The target is the bacterial endoribonuclease YbeY.

Target sequence: MALSFRNQQKIIPIDTRTLRKTQQRLLAALDCRNCELSVRIVDDAHIRRLNAQYRGIDRPTDVLAFPMREGAFAHLHPQLLGDIVISAETAQRQAHARRHSLTAELTHLLIHGTLHLLGYDHEISPVDARLMRAKERDLWRLVAPMVMVSAERQSPAPQRQPSTPGRQSEP

Starting nanobody, numbered sequentially rather than by an antibody scheme: QLQLVESGGGLVQAGGSMRLSCAASGSIFGHMYGWHRQAPGKQRELVAAIQLALTYYDDSVKGRFTISRDNTKNTVYLQMNSLKVEDTAVYYCARLRNGGVVIVDYWGQGTQVTVSS

In silico complex, binder last:
């Protein structure tokens, strides 16, 4: 199976079925239907440990991407994209602050993580940042109908909390 | 070490068409490839880029040029239509640092395209 999509937390209810289909649609649109990708939805404590281990930053983040296209043997497995790890708790706080559904926020994080696995990085240059944002918008337009229909059945974010500005993830 | 070999350049009349090819010595799947051009006395500039199904074009060539690839032949193409004299340049195939257009990891040797009036 090319896509592995697992919810590994029980704190925040999430629409795993819609998110899995959304990620499959993203891969198809990229002409990468057979690419291998692992997505894990976790809690803040879990992603904090990963962030500390791999980035040296001891705090939660919204998404981490672990590209398999790095290292000495990346050329042997060109269809292996890598891993995306998302915190459901951070995503819920960001969804509340941005006034859209949790499913919509998780979808934005999937798009962001997928582009990071492909090597996109908003911190290299202003040109590359604009490119990444343009591709994020293109991919969002593609999947928004699926996500907006699911969002109609989902409760609003439960509480307003101070939000962390912008995207914080880097692999 | 990756090698990139361009072909297909030459002389063409304004309004004409030409297709450039870039054969890579290894798999192109998932890597970002681009065509840059350098006119005499100017800096090399990105014309188009492709990674998987995602494409990017400089505004000066949108609607006239199409970048594509064939993963089974490890070849990247640039179809150039409605050519103008100002398209005259040396065209370079490049493998870009994935996800960006600023950092180039590998260059080809270039192929001359000359558009006559």
């Amino acid at each position: 199976m090319a896509l592995s999509f697992r919810n590994q937390q029980k704190i925040i209810p999430i629409d795993t079925r819609t998110l899995r289909k959304t990620q499959q649609r993203l891969l198809a649109a990229l002409d990468c239907r057979n690419c291998e990708l692992s997505v894990r939805i976790v809690d803040d404590a879990h992603i904090r440990r990963l962030n500390a281990q791999y980035r040296g930053i001891d705090r939660p983040t919204d998404v981490l991407a672990f590209p398999m296209r790095e290292g000495a043997f990346a050329h042997l497995h060109p269809q292996l994209l890598g891993d995306i790890v998302i915190s459901a708790e951070t995503a819920q706080r960001q969804a509340h602050a941005r006034r859209h559904s949790l499913t919509a926020e998780l979808t934005h994080l999937l798009i962001h993580g997928t582009l990071h696995l492909l090597g996109y990085d908003h911190e290299i240059s202003p040109v590359d940042a604009r490119l990444m944002r343009a591709k994020e918008r293109d991919l969002w337009r593609l999947v928004a109908p699926m996500v907006m229909v699911s969002a109609e059945r989902q409760s609003p974010a439960p509480q307003r909390q101070p939000s962390t500005p912008g995207r914080q993830s880097e692999p | 070490q990756l090698q990139l070999v361009e072909s297909g350049g030459g002389l063409v009349q304004a309004g004409g068409s030409m297709r450039l090819s870039c054969a890579a010595s290894g798999s192109i799947f998932g890597h970002m490839y681009g065509w840059h051009r350098q006119a005499p006395g100017k800096q090399r500039e990105l014309v188009a880029a492709i990674q998987l199904a995602l494409t990017y074009y400089d505004d000066s060539v949108k609607g006239r040029f199409t970048i594509s690839r064939d993963n089974t032949k490890n070849t990247v193409y640039l179809q150039m239509n409605s050519l103008k004299v100002e398209d005259t340049a040396v065209y370079y195939c490049a493998r870009l640092r994935n996800g960006g257009v600023v950092i180039v990891d590998y260059w080809g040797q270039g192929t001359q395209v000359t558009v006559s009036s």

All structures here are computed, not measured, as is every verdict on whether a mutation strengthens binding, weakens it or leaves it alone.

The first round makes M32Y in the nanobody's CDR1, where the methionine just grazes target L131. The variant is predicted to bind much more weakly, and it cannot be placed reliably on YbeY. Perhaps a rigid ring does not fit where a flexible methionine does.

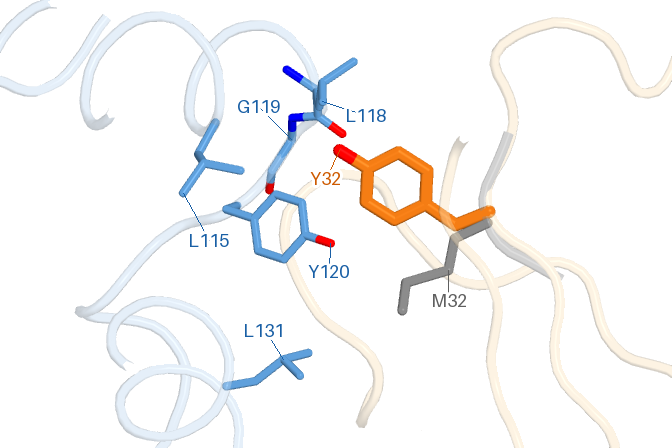
M32Y overlaid on the earlier pose, with the old side chain in gray, the new in orange, and target L115, L118, Y120 and L131 in blue. Here and below, any dashes link polar atoms that lie close in one sampled model; some don't hold up in repeat predictions, and the text doesn't count them.

Next comes G30Q, at a CDR1 glycine whose backbone hydrogen-bonds to target R69. Predicted binding is about the same, so the starting design remains the running best. The glutamine bonds to the backbone of target P78, and binder Q51 picks up a hydrogen bond to target Y120. These gains may simply offset the loss of the glycine's bond.

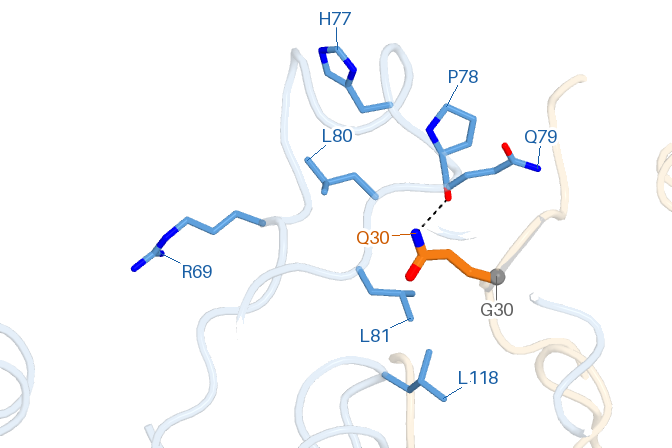
G30Q with target R69, P78, Q79 and L80.

Round three combines F29H and G30Y. The phenylalanine rests against target C35, P78 and Q79, beside the glycine's bond to target R69. This pair is expected to be a far weaker binder, with no dependable pose. A smaller, more polar histidine may cover that patch poorly, though the tyrosine could equally be responsible.

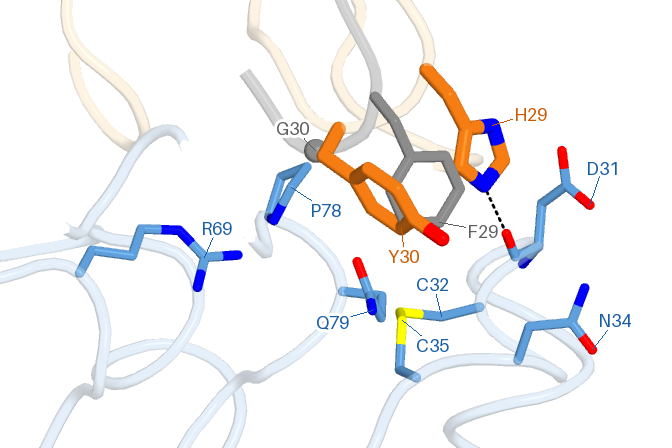
F29H and G30Y with target C35, R69, P78 and Q79.

A53I and G99W are then tried together. In CDR2, A53 sits against target L30 and shares a main-chain hydrogen bond with it, while G99 in CDR3 skims target L118 through D121 and L131. The variant is predicted to bind far more weakly, and its placement is uncertain. Both mutations add bulk where the loops approach the target, so either might cause crowding.

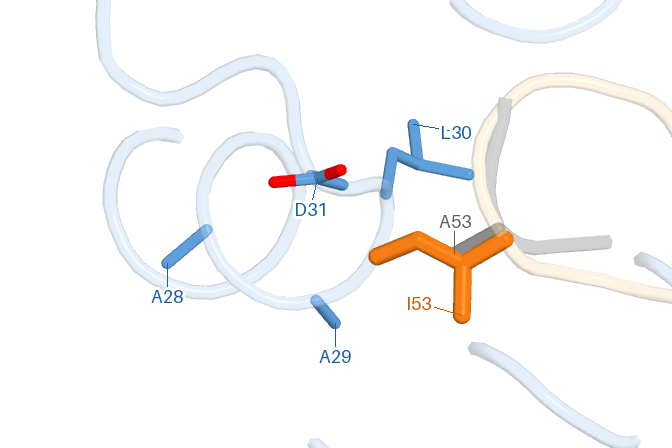
A53I overlaid on the earlier pose, beside target A29, L30 and D31.

Round five, Q51W, replaces a CDR2 glutamine that hydrogen-bonds to the backbone of target L118. A much weaker binder is expected, and no trustworthy complex emerges. An indole probably cannot reach that backbone the way a slender amide does.

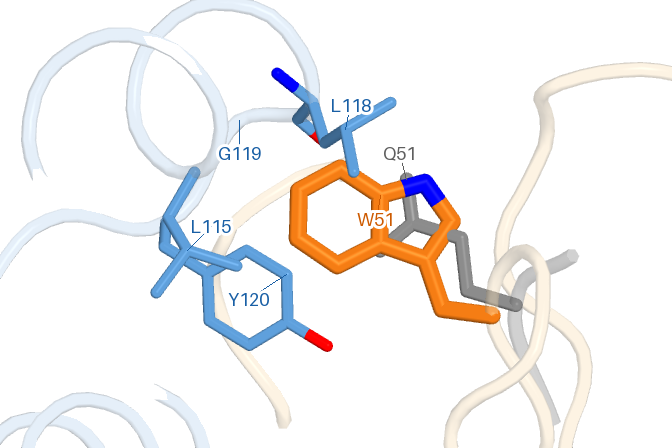
Q51W overlaid on the earlier pose, with target L115, L118, G119 and Y120.

S27R changes a CDR1 serine that only brushes target P78. This variant is predicted to bind more weakly, though the drop is less severe than for Q51W. Its pose is unresolved, and the serine's slight contact does not explain the loss.

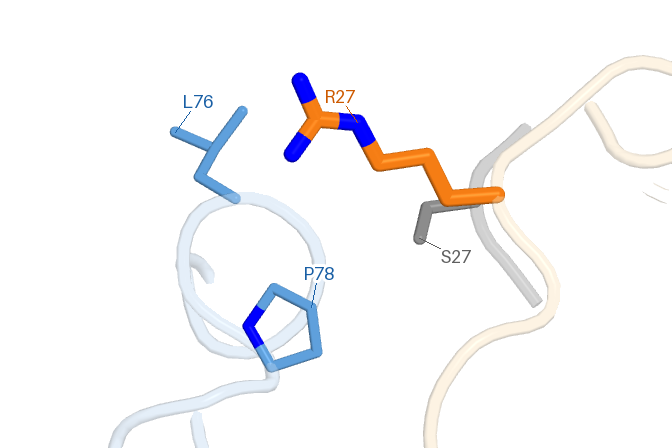
S27R near target L76 and P78.

In CDR3, N98V replaces an asparagine in light contact with target R69, L118, G119 and Y120. It is expected to give a far weaker binder, again without a reliable pose. Valine's branching might disturb the loop, but the contacts offer no clear cause.

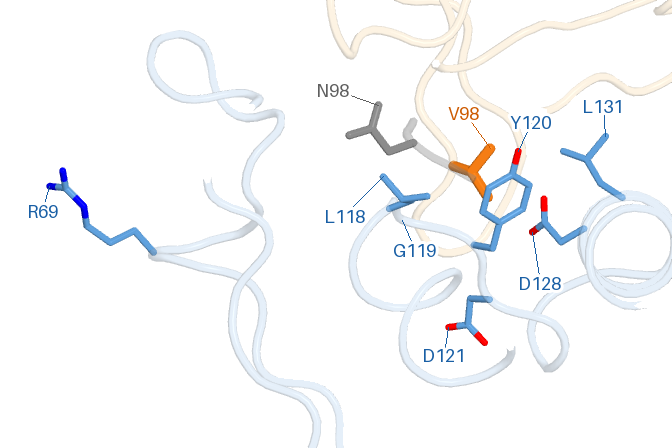
N98V with target R69, L118, G119 and Y120.

Round eight pairs L52M with Y56W in CDR2. The leucine nestles among target L30, C32 and L118, and the tyrosine leans on target L131. The pair is predicted to bind much more weakly and has no convincing placement. Both new residues are still hydrophobic, which suggests that shape matters at one or both sites.

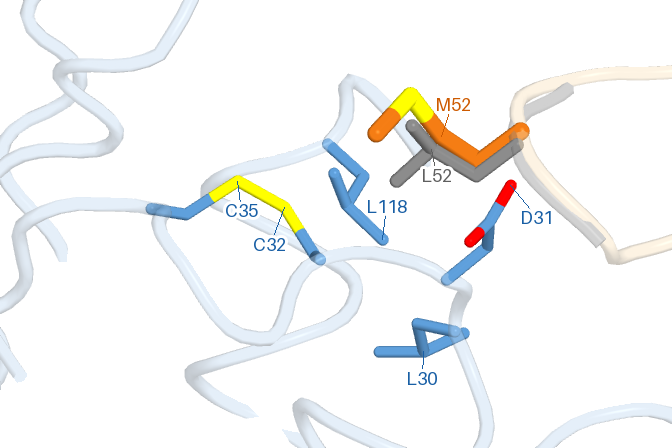
L52M among target L30, C32, C35 and L118.

F29Y and G30S revisit the ring lying on target C35, P78 and Q79 and the glycine bonded to target R69. The result is expected to be a much weaker binder than the running best, which is still the starting design. No pose can be trusted. Both variants that replace F29 fare badly, which casts suspicion on that change, although each also alters G30.

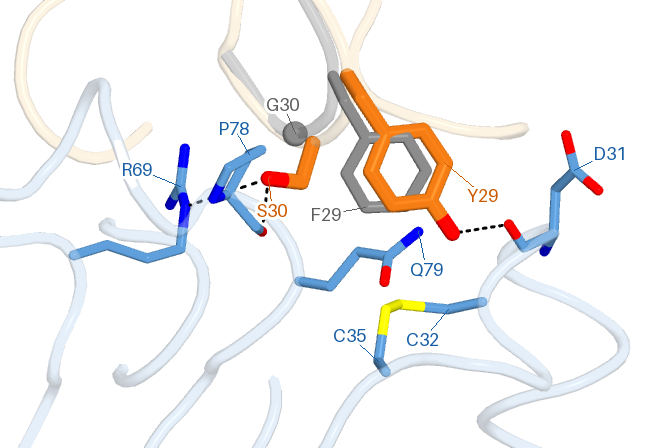
F29Y and G30S with target C35, R69, P78 and Q79.

Round ten makes H31E in CDR1 and T55I in CDR2. The histidine grazes target R69, and the threonine's backbone hydrogen-bonds to target K135. This variant is predicted to bind more tightly and becomes the running best. E31 forms a salt bridge with target R69 and I55 keeps the backbone bond, while binder L52 loses its packing against target L30. The charge pair is a plausible source of the gain, but neither mutation is tested alone.

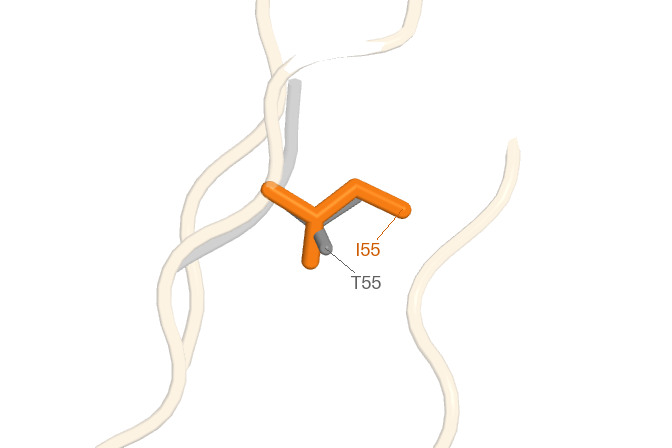
T55I, with no target residue near enough to be drawn.

On that background, G100S alters a CDR3 glycine that lightly touches target D128 and L131. It is expected to make a far stronger binder and is carried forward. The serine hydrogen-bonds to target D128, and binder Q51 gains a bond to target Y120. A small hydroxyl suits a carboxylate, and replacing glycine may also steady the loop. The Q51 bond appeared with G30Q too, without net benefit, so the serine's own effects seem the likelier explanation.

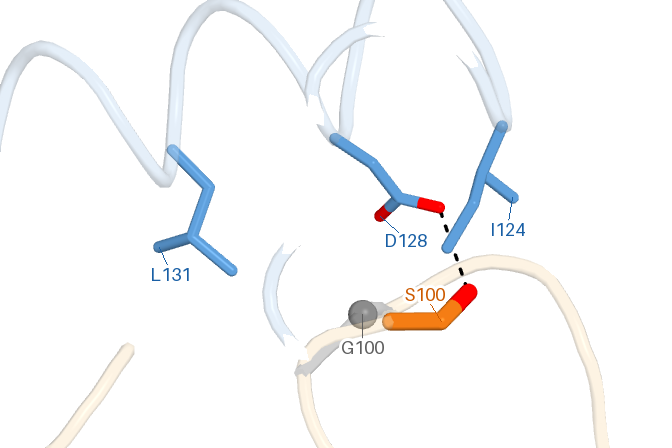
G100S with target I124, D128 and L131.

Round twelve tries G30K, at a glycine that now only skims target R69. The variant is predicted to bind about as tightly as the running best and is not kept. The lysine reaches the backbone of target P78, but target R69 loses both its salt bridge to binder E31 and a hydrogen bond to the backbone of binder F29. As with glutamine here, this looks like an even trade.

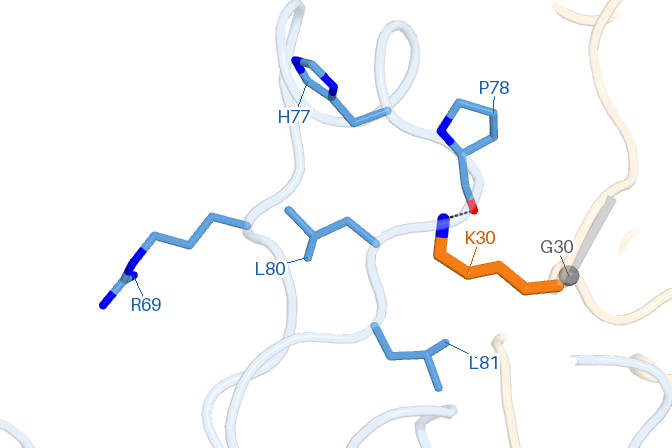
G30K with target R69, H77, P78 and L80.

V101W enlarges a CDR3 valine whose backbone hydrogen-bonds to target D128. A much weaker binder is expected. Yet the backbone bond survives, and the tryptophan lies against target V127 and L131, so the contacts do not account for the loss. Fitting so large a ring against this helix may strain the loop.

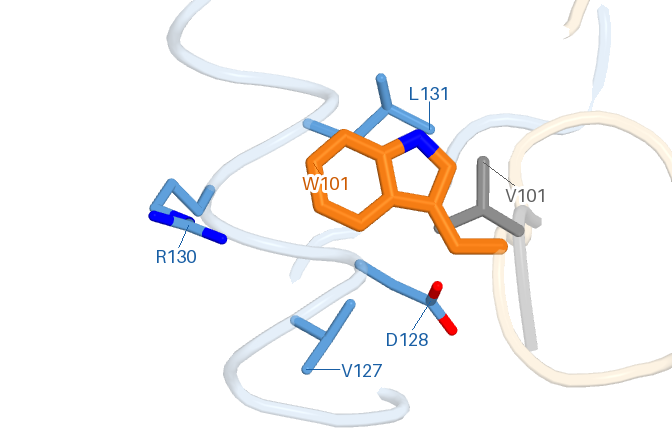
V101W with target V127, D128, R130 and L131.

One residue along, V102Y replaces a valine in marginal contact with target S125, V127 and D128. The variant is predicted to bind far more weakly. The tyrosine does settle against target S125 and V127, so any cost of its bulk is not visible in the contacts.

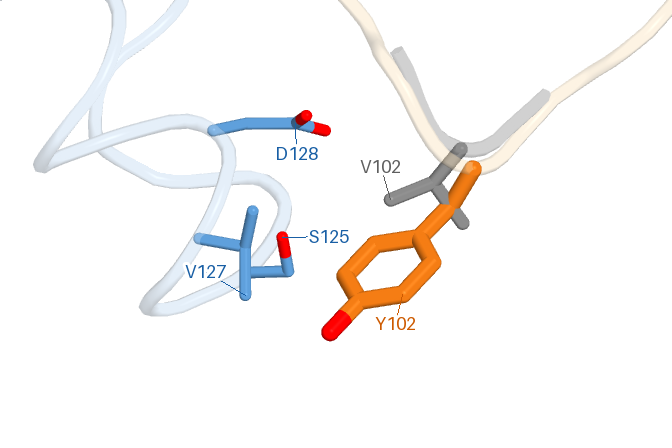
V102Y beside target S125, V127 and D128.

Round fifteen combines N98P and V101L. The asparagine brushes target R69 and L118 through Y120, and the valine makes the backbone bond to target D128. Predicted binding is essentially unchanged, and the running best stands. The proline stays lightly against target L118 through Y120, while the leucine keeps the bond and adds packing with target V127 and L131. Both mutations may be neutral, or one may cancel the other. Given the N98V result, position 98 may depend more on loop geometry than on the amide.

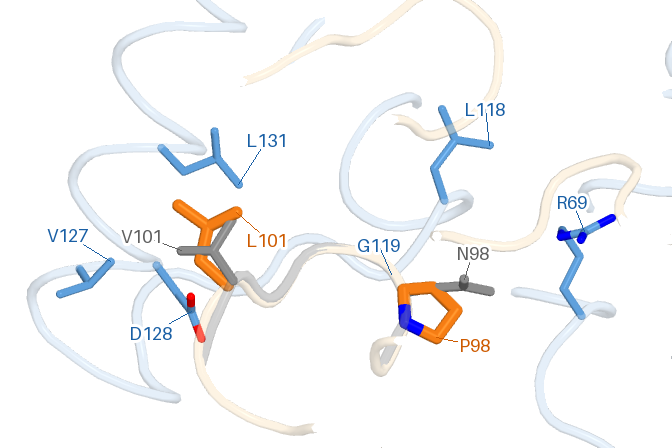
V101L and N98P with target R69, L118, V127, D128 and L131.

V101L is next paired with G30R, changing the valine bonded to target D128 and the glycine that grazes target R69. This combination is expected to be a stronger binder, and both mutations join the running best. The arginine hydrogen-bonds to the backbones of target P78 and L80, while the leucine again covers target V127 and L131 and retains its backbone bond. As with lysine, binder F29 and E31 lose their bonds to target R69. A guanidinium group can span neighbouring carbonyls and may repay that loss better than an amine, but its contribution cannot be separated from the leucine's.

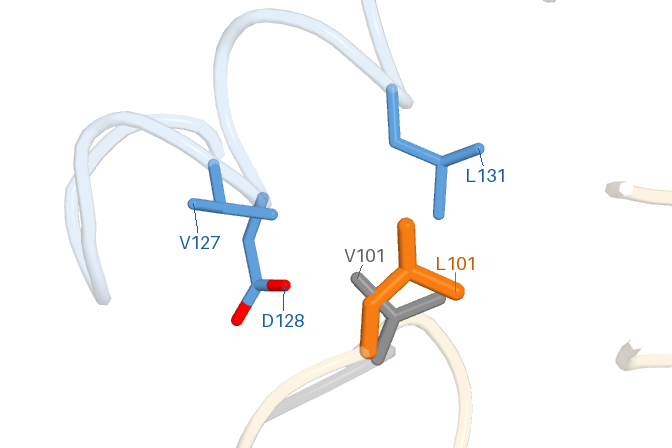
V101L against target V127, D128 and L131.

L54Y changes a CDR2 leucine lodged among target L30, Y120 and K135. The variant is predicted to bind much more weakly, with no reliable pose, and is dropped. The site probably fits a compact aliphatic group better than a longer ring with a polar tip.

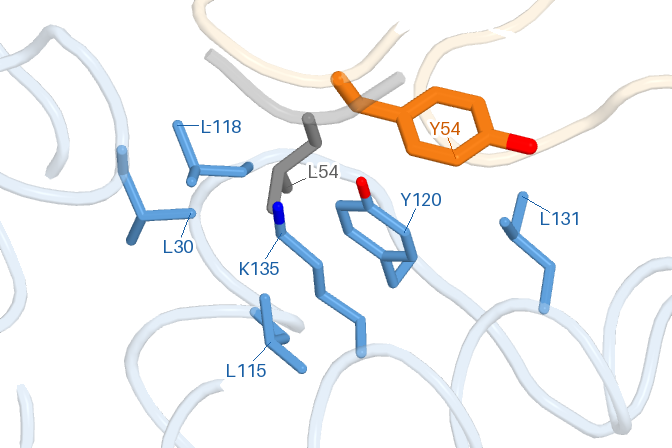
L54Y with target L30, Y120, L131 and K135.

The best design overall carries G30R, H31E, T55I, G100S and V101L, and is predicted to bind far more tightly than the start.

Its sequence: QLQLVESGGGLVQAGGSMRLSCAASGSIFREMYGWHRQAPGKQRELVAAIQLALIYYDDSVKGRFTISRDNTKNTVYLQMNSLKVEDTAVYYCARLRNGSLVIVDYWGQGTQVTVSS

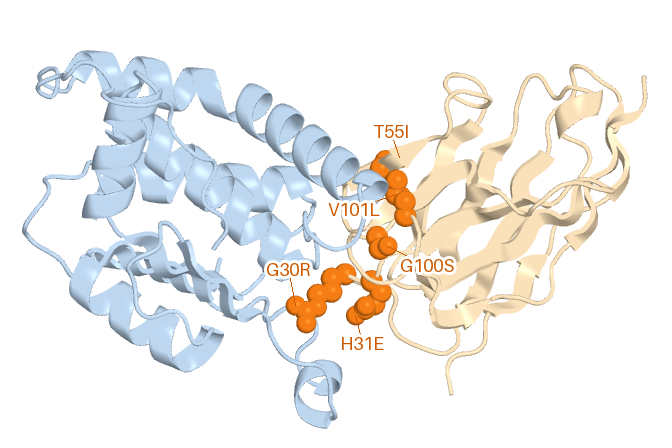
The whole final complex, with the target in pale blue, the binder in pale orange and the side chains that differ from the start as orange spheres.

The predictions favor a binder that meets YbeY with closely fitted hydrophobic side chains. That means phenylalanine at 29 against target C32, C35, P78 and Q79, leucine at 52 against target C32 and L118, a small alanine at 53 on target L30, and leucine at 54 among target L30, Y120 and K135. Of these, only position 54 is tested alone.

Around them, the favored polar contacts run from binder Q51 to the target's L118 backbone and Y120, from the backbone of binder I55 to target K135, and from the nanobody's framework R69 to target D31. The clearest single gain is a small hydrogen-bonding serine at 100, facing target D128. Arginine at 30, reaching the target's P78 and L80 backbones, is favored together with leucine at 101 on target V127 and L131. Binder E31 and I55 are likewise supported only as a pair, and the E31 salt bridge is absent from the final model.

The predictions chiefly disfavor added aromatic bulk: tyrosine at binder positions 32, 54 or 102 and tryptophan at 51 or 101 each cost a great deal, even where the ring makes new contacts. They also argue against arginine at 27 and valine at 98, although the original residues there hardly touch the target.